# Fitting a minibinder to a ladybird ubiquitin ligase

A lone histidine sits on a strand of this target, at a site that runs from short strands and loops across to a set of helices. The protein is the E3 ubiquitin-protein ligase siah-1-like of *Coccinella septempunctata*, possibly just one domain of it.

Target sequence: MIADEENIDDNVAQTIMKSIRNAMKCCCCGKTMELPIWTCLSGHNICSKCTRSNEVCPQCFGNTKERLRNFELEKIYNICIGKSPTFFEEE

The starting design was a helical minibinder of 94 residues: NKEEEEKIKEIEEMIMEMKDEIKEELEKLYKETKSKRMKKLIKLLILLFPVEVKPLKLKLERGIEELKKIEEEVKETKEFYEELIEEFKEQIKQ

Backbone model:
Amino acid sequence: MIADEENIDDNVAQTIMKSIRNAMKCCCCGKTMELPIWTCLSGHNICSKCTRSNEVCPQCFGNTKERLRNFELEKIYNICIGKSPTFFEEE
Amino acid sequence: NKEEEEKIKEIEEMIMEMKDEIKEELEKLYKETKSKRMKKLIKLLILLFPVEVKPLKLKLERGIEELKKIEEEVKETKEFYEELIEEFKEQIKQ
Repeated sequence: MIADEENIDDNVAQTIMKSIRNAMKCCCCGKTMELPIWTCLSGHNICSKCTRSNEVCPQCFGNTKERLRNFELEKIYNICIGKSPTFFEEE
Repeated sequence: NKEEEEKIKEIEEMIMEMKDEIKEELEKLYKETKSKRMKKLIKLLILLFPVEVKPLKLKLERGIEELKKIEEEVKETKEFYEELIEEFKEQIKQ
């Protein structure tokens, strides 16, 4: 019974953190991205390595050379690392 | 064709309505919440929401995916955030 109330708070936090960790995964290699974070023309997040080694986004087949820097996701990354430097290593 | 253009316009309206509604609700929750922990979580959602909406708009504009699939993704995104908002509203009442 007491664990249910703790789980409710932890469940909401875990759901949010899981969404953030998923958003930080490169759509090409599946690894947590390091800054800078790139976004293809269809909104798929790609790490710098994969933008160089892959000519197309595997999700939408768009040209990886046509990409935008995802400053919004970089802001989230910095917030998470600032609170827990190992936040993304807990996979 | 005209049916596809009407469906595109319908989905664009769904996205814009979702953006306005979810943003407003999250900002209201942020102002109403006294808990530092809950404020931090809500702030993360405020930042994450546009990151998750942007791909939906781009897919629709680029015509890369089936309109039915994009519509389902919009509905799933809206439901996910609405459920989280309801959870925060419940916790604030306590």

All structures and binding effects here are model predictions, not experimental findings. Every substitution was in the binder, and each mutant was built on and compared with the incumbent, the best design so far.

## Mutant 1

Leu41Ile, Glu87Arg and Gln91Met changed residues facing a target helix: Leu41 touched its Ala13 and Ile16, Glu87 its Val12, and Gln91 hydrogen-bonded to its Asp9. The mutant was predicted to bind more weakly. Ile41 and Met91 reached more of the helix, but apparently could not offset losses that included the hydrogen bond.

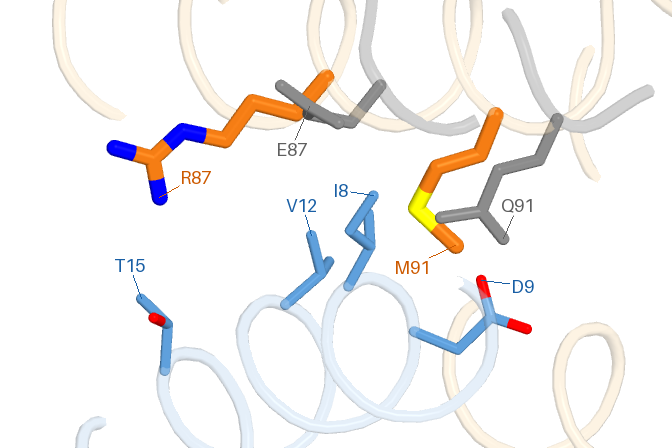
Gln91Met and Glu87Arg near target Asp9 and Val12, with old side chains gray, new ones orange and target residues blue. These views use one predicted model apiece and draw its polar contacts as dashes; a bond that most other predictions lack is treated as absent in the text.

## Mutant 2

Leu41Phe, Leu48Arg and Pro55Leu altered helix 2, where Leu41 met target Ala13 and Ile16, Leu48 met target Ser19 and Ile76, and Pro55 met target Gly43. The predicted effect was strongly negative. No reliable complex emerged, perhaps because arginine put charge into a largely greasy patch.

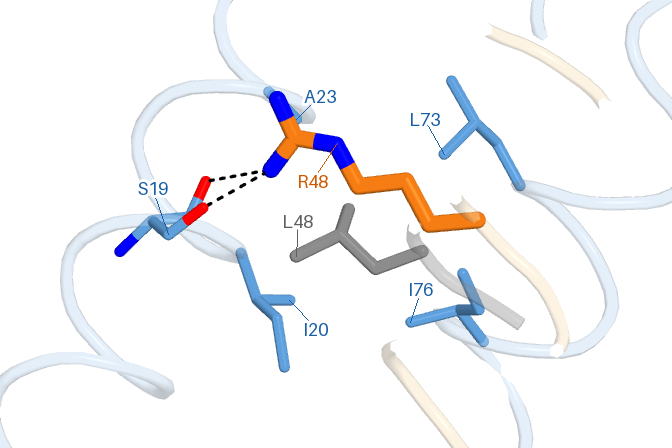
Leu48Arg among target Ser19, Ile20 and Ile76.

## Mutant 3

Leu58Ile reshaped a contact with target Leu41 and Ser42, while Phe80Trp enlarged the ring against target Thr15. Predicted affinity hardly moved. Ile58 additionally reached target Gly43 and Leu68, and Trp80 target Ser19, but packing elsewhere loosened. Both positions seemed to tolerate similar side chains.

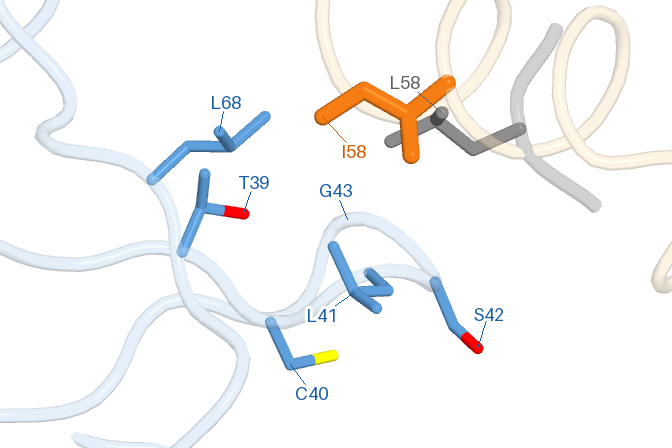
Leu58Ile beside target Leu41, Ser42, Gly43 and Leu68.

## Mutant 4

Leu48Ala, Pro50Asp and Ile64Met replaced residues that touched target Ser19 and Ile76, grazed target Glu72, and rested on target Cys60, respectively. The set was expected to reduce affinity sharply, and its placement was uncertain. Alanine may have left a cavity, and aspartate may have repelled the target's glutamate.

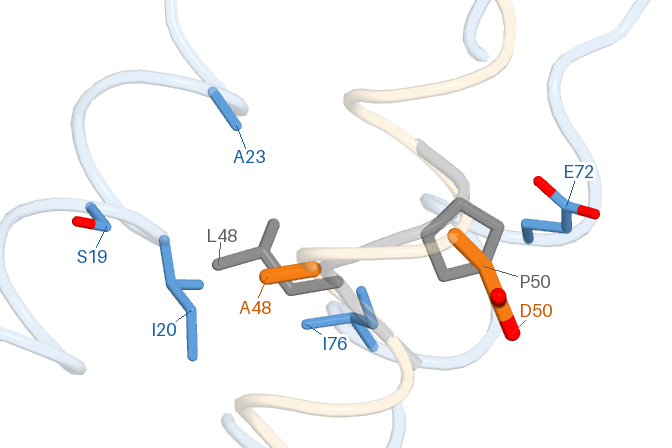
Leu48Ala and Pro50Asp, overlaid on the earlier pose, near target Ile76 and Glu72.

## Mutant 5

Val51Ser and Pro55Gln introduced polar groups where valine had touched target Glu72 and Leu73, and proline target Gly43. This mutant was predicted to bind more tightly and became the incumbent. Ser51 hydrogen-bonded to target Asn70, and Gln55 to target Asn45, while keeping the leucine and glycine contacts. Pairing those amides probably helped, as might removing a proline from a helix, though neither substitution was tested alone.

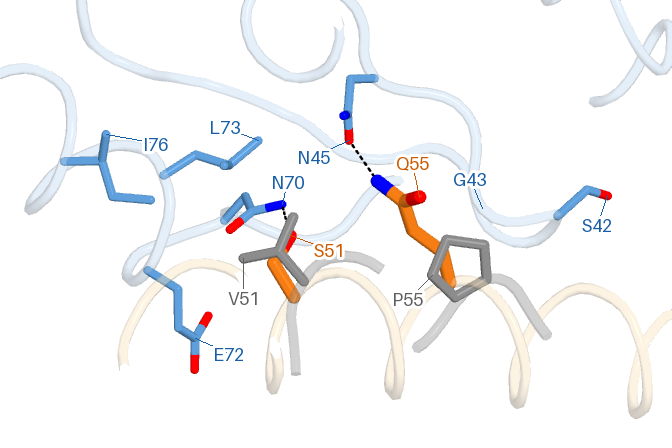
Val51Ser and Pro55Gln facing target Asn70 and Asn45.

## Mutant 6

Leu45Ala, Leu47Phe and Phe88Thr came next. Leu45 had touched target Ile16, Leu47 target Lys75 and Ile76, and Phe88 target Ile8, Val12 and Ile16. Predicted binding was far weaker, with no dependable pose. Shrinking positions 45 and 88 together plausibly uncovered target Ile16.

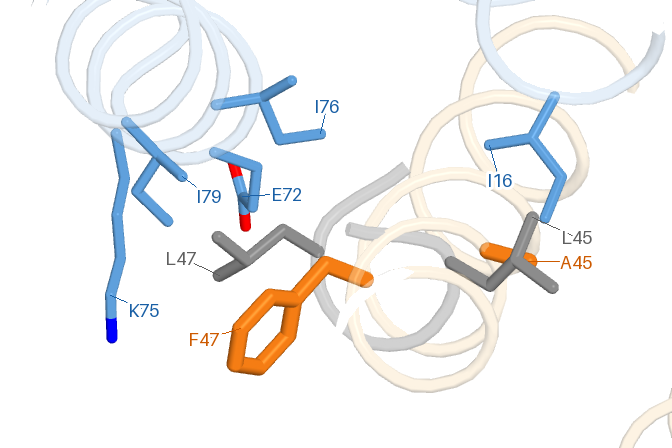
Leu47Phe and Leu45Ala near target Ile76 and Ile16.

## Mutant 7

Leu45Tyr enlarged a neighbor of target Ile16, and Ser51Asp charged the partner of target Asn70 and Leu73. The predicted effect was heavily negative. The binder could not be placed with confidence; crowding by tyrosine or repulsion from target Glu72 could be responsible.

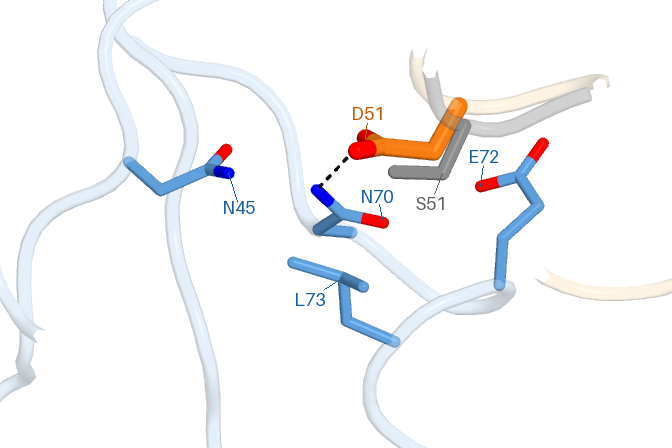
Ser51Asp near target Asn70, Glu72 and Leu73.

## Mutant 8

Glu66Thr changed a loop residue without a steady target partner, and Gln91Met one now touching target Ile8. Affinity was expected to stay about the same. Thr66 remained uninvolved, while Met91 also reached target Asp9 and Val12, suggesting that extra packing at this edge mattered little.

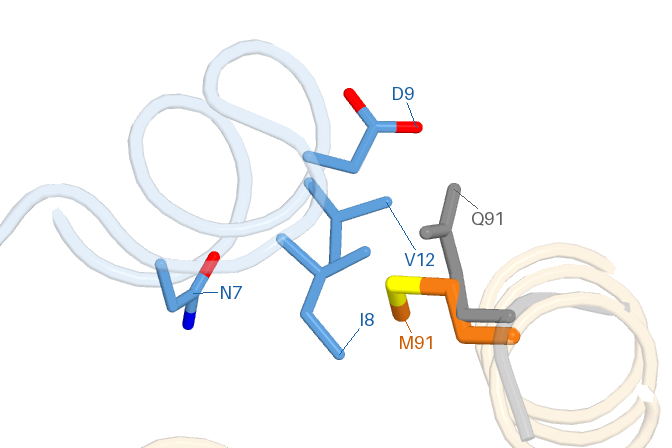
Gln91Met beside target Ile8, Asp9 and Val12.

## Mutant 9

Leu48Thr shortened the side chain on target Ile76, and Phe88Met removed the ring against target Ile8, Val12 and Ile16. The mutant was predicted to bind much more weakly. Thr48 only brushed the target, Met88 retained just target Val12, and Ser51 lost its hydrogen bond. Thinner hydrophobic packing was the likely cause.

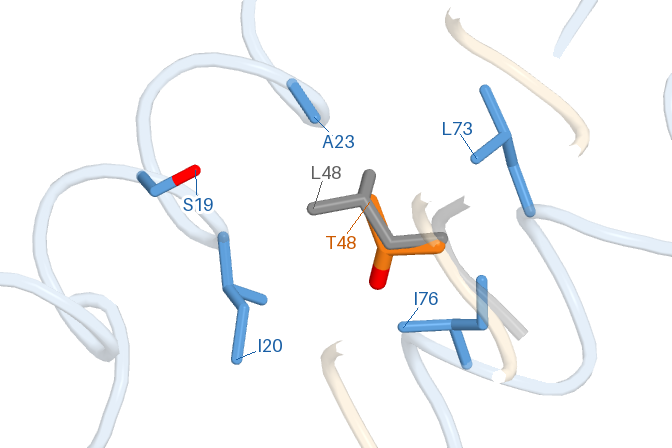
Leu48Thr near target Ile20, Ala23 and Ile76.

## Mutant 10

Met38Phe, Leu47Ala and Gln55Asn replaced the partners of target Ile8, of target Lys75 and Ile76, and of target Gly43 and Asn45, respectively. Together they were expected to reduce affinity. Phe38 kept its contact and Asn55 added a hydrogen bond to the target Gly43 backbone, but Ala47 no longer reached target Lys75, which may have outweighed that gain.

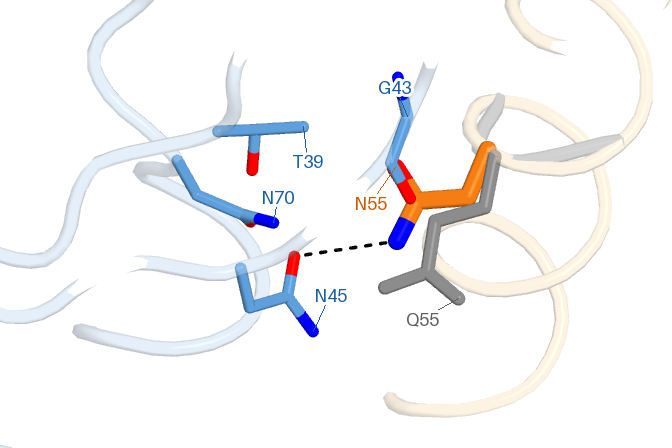
Gln55Asn beside target Gly43 and Asn45.

## Mutant 11

Leu47Met and Ile64Val were conservative swaps, the first against target Lys75 and Ile76, the second against target Cys60. The predicted effect was negative. Both kept their partners and Met47 added target Ile79, although binder Leu58 slipped off target Leu41. The contacts offered no clear explanation.

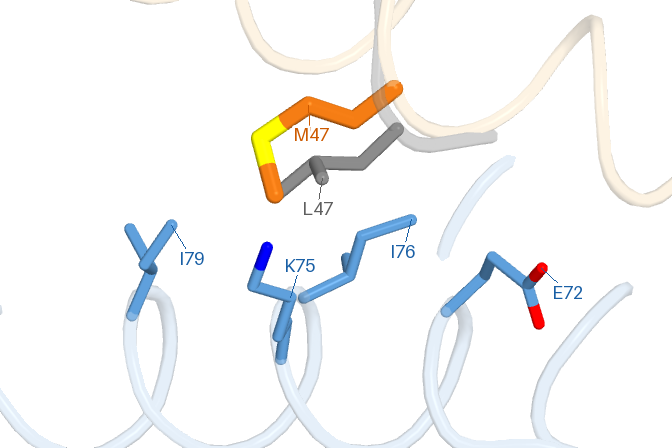
Leu47Met among target Lys75, Ile76 and Ile79.

## Mutant 12

Leu44Phe, Ser51Gln and Lys59Asp were combined. Leu44 had nestled among target Ile20, Ile76 and Ile79, Ser51 had bonded to target Asn70, and Lys59 had skimmed target Ser42 and His44. Much weaker binding was predicted. Phe44 added target Met17 and Cys80, and Gln51 kept the bond, but Asp59 had no steady partner and Gln55 lost its bond to target Asn45. The bulkier residues may have levered helix 2 out of place.

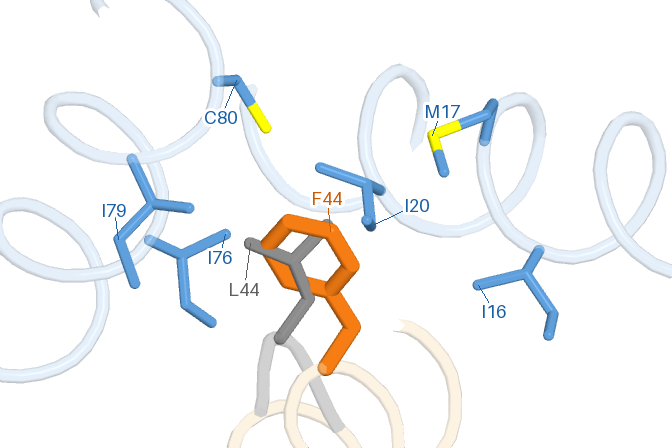
Leu44Phe among target Met17, Ile20, Ile76, Ile79 and Cys80.

## Mutant 13

Leu47Ser, Leu58Ile and Leu84Tyr replaced leucines lying, in turn, on target Lys75 and Ile76, on target Leu41 to Gly43 and Leu68, and on target Ile16. Expected affinity fell steeply, and no trustworthy pose remained. Since Ile58 had been tolerated in mutant 3, the small serine or bulky tyrosine seemed likelier causes.

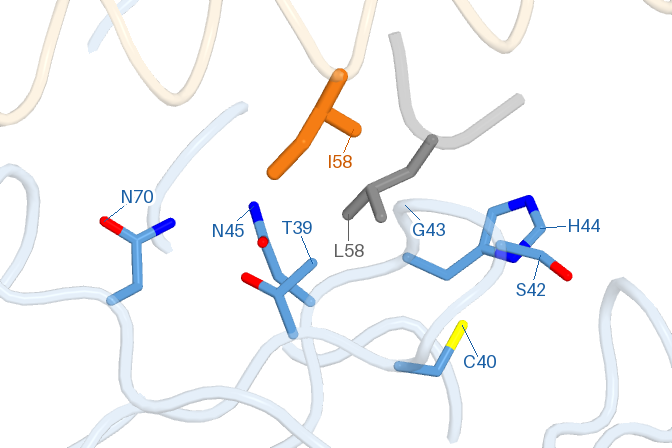
Leu58Ile, overlaid on the earlier pose, near target Ser42 and Gly43.

## Mutant 14

Lys75Asn altered a binder residue with no stable target contact, and Glu87His one touching target Val12. The predicted effect was neutral. Asn75 stayed out of the interface and His87 kept the same partner, so the acid seemed dispensable.

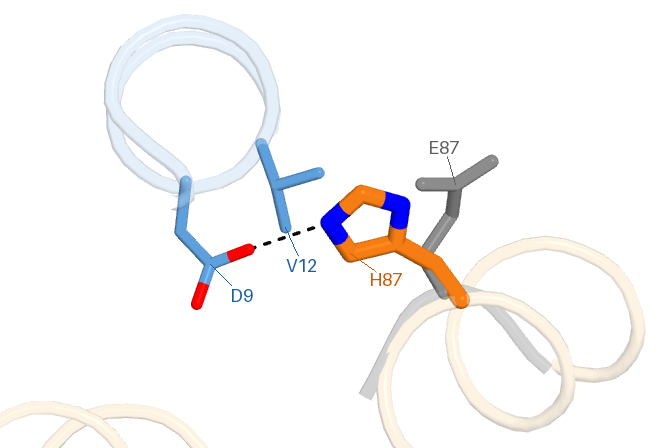
Glu87His near target Asp9 and Val12.

## Mutant 15

Ser35Gln, Gln55Asp and Leu58His followed. Ser35 had grazed target Glu6, Gln55 had bonded to target Asn45, and Leu58 had covered target Leu41 to Gly43 and Leu68. The mutant was predicted to bind far more weakly, without a convincing pose. Aspartate may have been a poor stand-in for the amide, and histidine too polar for the patch.

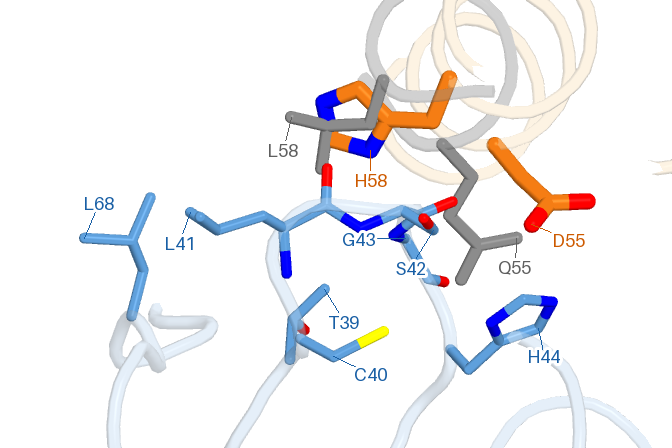
Leu58His and Gln55Asp near target Leu41, Gly43 and Leu68.

## Mutant 16

Leu45Glu, Leu47Phe and Leu58Phe exchanged leucines whose target partners included Ile16, Ile76 and Leu68, respectively. These substitutions were expected to reduce affinity greatly. The arrangement of the complex was uncertain; burying glutamate against isoleucine would be costly, and the rings may not have fitted.

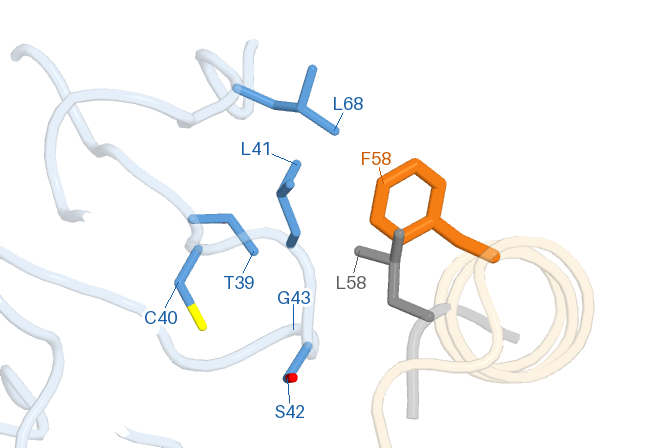
Leu58Phe beside target Leu41, Gly43 and Leu68.

## Mutant 17

Leu41Ile changed a residue on target Ile8, Ala13 and Ile16, and Arg62Lys one on target Leu41 and Ser42. Weaker binding was predicted. Lys62 kept its partners, while Ile41 traded target Ile8 for Met17. With mutant 1, this hinted that branching close to the backbone suited position 41 poorly.

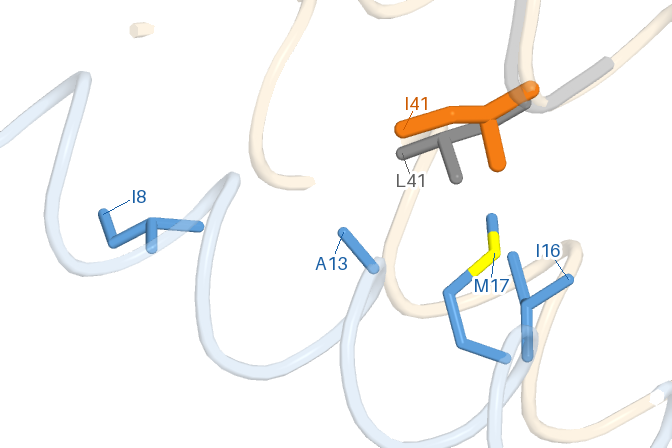
Leu41Ile among target Ile8, Ala13, Ile16 and Met17.

## Mutant 18

Gln55Glu, Leu58Glu and Lys59Tyr rewrote the end of helix 2, where Gln55 bonded to target Asn45, Leu58 covered target Leu41 to Gly43 and Leu68, and Lys59 brushed target Ser42 and His44. The predicted effect was negative. The binder adopted another pose in which none of the new residues held steady contact, possibly because this uncharged surface disfavored acids.

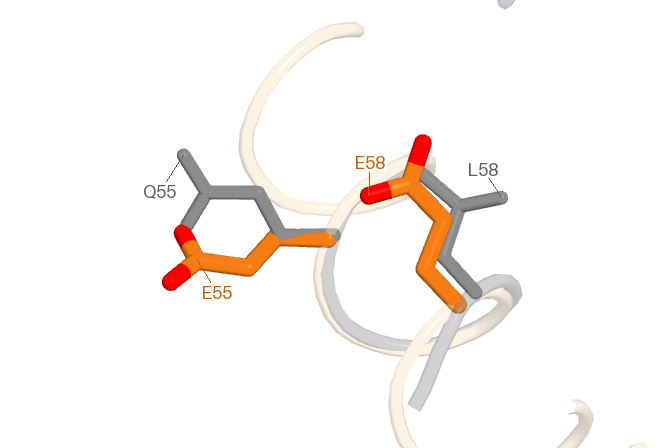
Leu58Glu and Gln55Glu, with the old binder overlaid on the new pose and no target residue close enough to draw.

## Mutant 19

Pro50Lys, Lys54Met and Glu87His replaced a proline skimming target Glu72, a lysine salt-bridged to that glutamate, and a residue on target Val12. The combination was expected to enhance affinity and became the incumbent. Lys50 lay against target Glu72, Met54 settled onto target Thr39 and Asn70, and binder Glu65 bonded to target His44. His87, still on target Val12, had appeared neutral earlier, so the gain probably came from the other substitutions, which added packing, kept a positive charge near the glutamate and removed another helical proline.

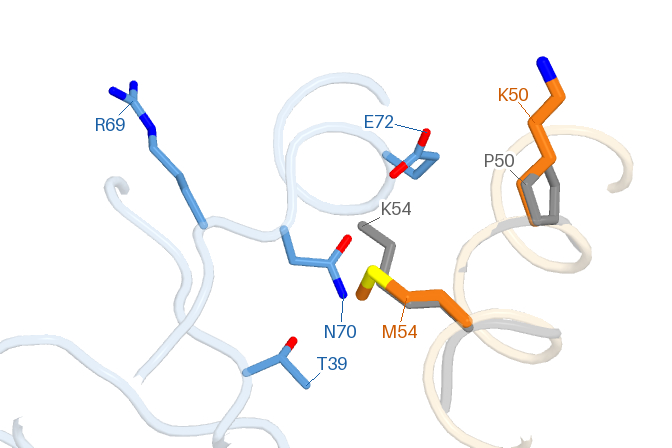
Lys54Met and Pro50Lys beside target Thr39, Asn70 and Glu72.

## What this target wants

The best design was mutant 19, carrying Pro50Lys, Val51Ser, Lys54Met, Pro55Gln and Glu87His. It was predicted to bind far more tightly than the starting design, with a confidently modelled interface.

Final sequence: NKEEEEKIKEIEEMIMEMKDEIKEELEKLYKETKSKRMKKLIKLLILLFKSEVMQLKLKLERGIEELKKIEEEVKETKEFYEELIEHFKEQIKQ

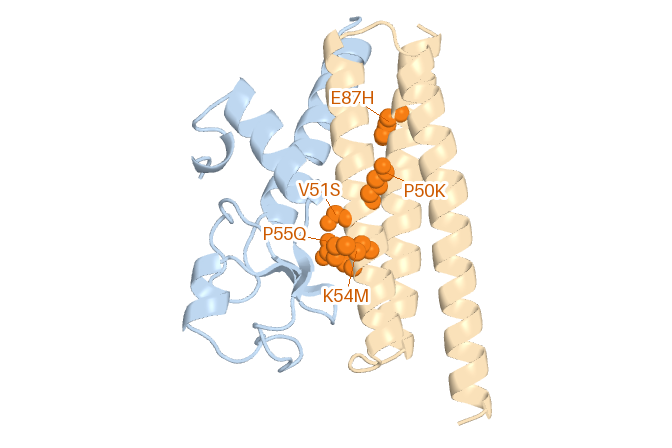
The final complex, with the target pale blue, the binder pale orange and the substituted side chains as orange spheres.

The predictions favored a hydrophobic face against the target's helices: binder leucines 41, 45 and 84 and Phe88 around target Ile16, and leucines 44, 47 and 48 around target Ile76. Toward the strands, they favored small, neutral Ser51 for target Asn70, Gln55 for target Asn45, Met54 on target Thr39, and leucine or isoleucine at 58, with Lys50 beside target Glu72. Binder positions 66, 75, 80, 87 and 91 appeared more forgiving.

Substitutions always came in groups, so individual lessons remain inferences. Still, the predictions argued against shrinking or charging the hydrophobic face, replacing its leucines with rings, and placing acids at binder positions 50, 51, 55 or 58. Extra contacts alone did not reliably improve predicted binding.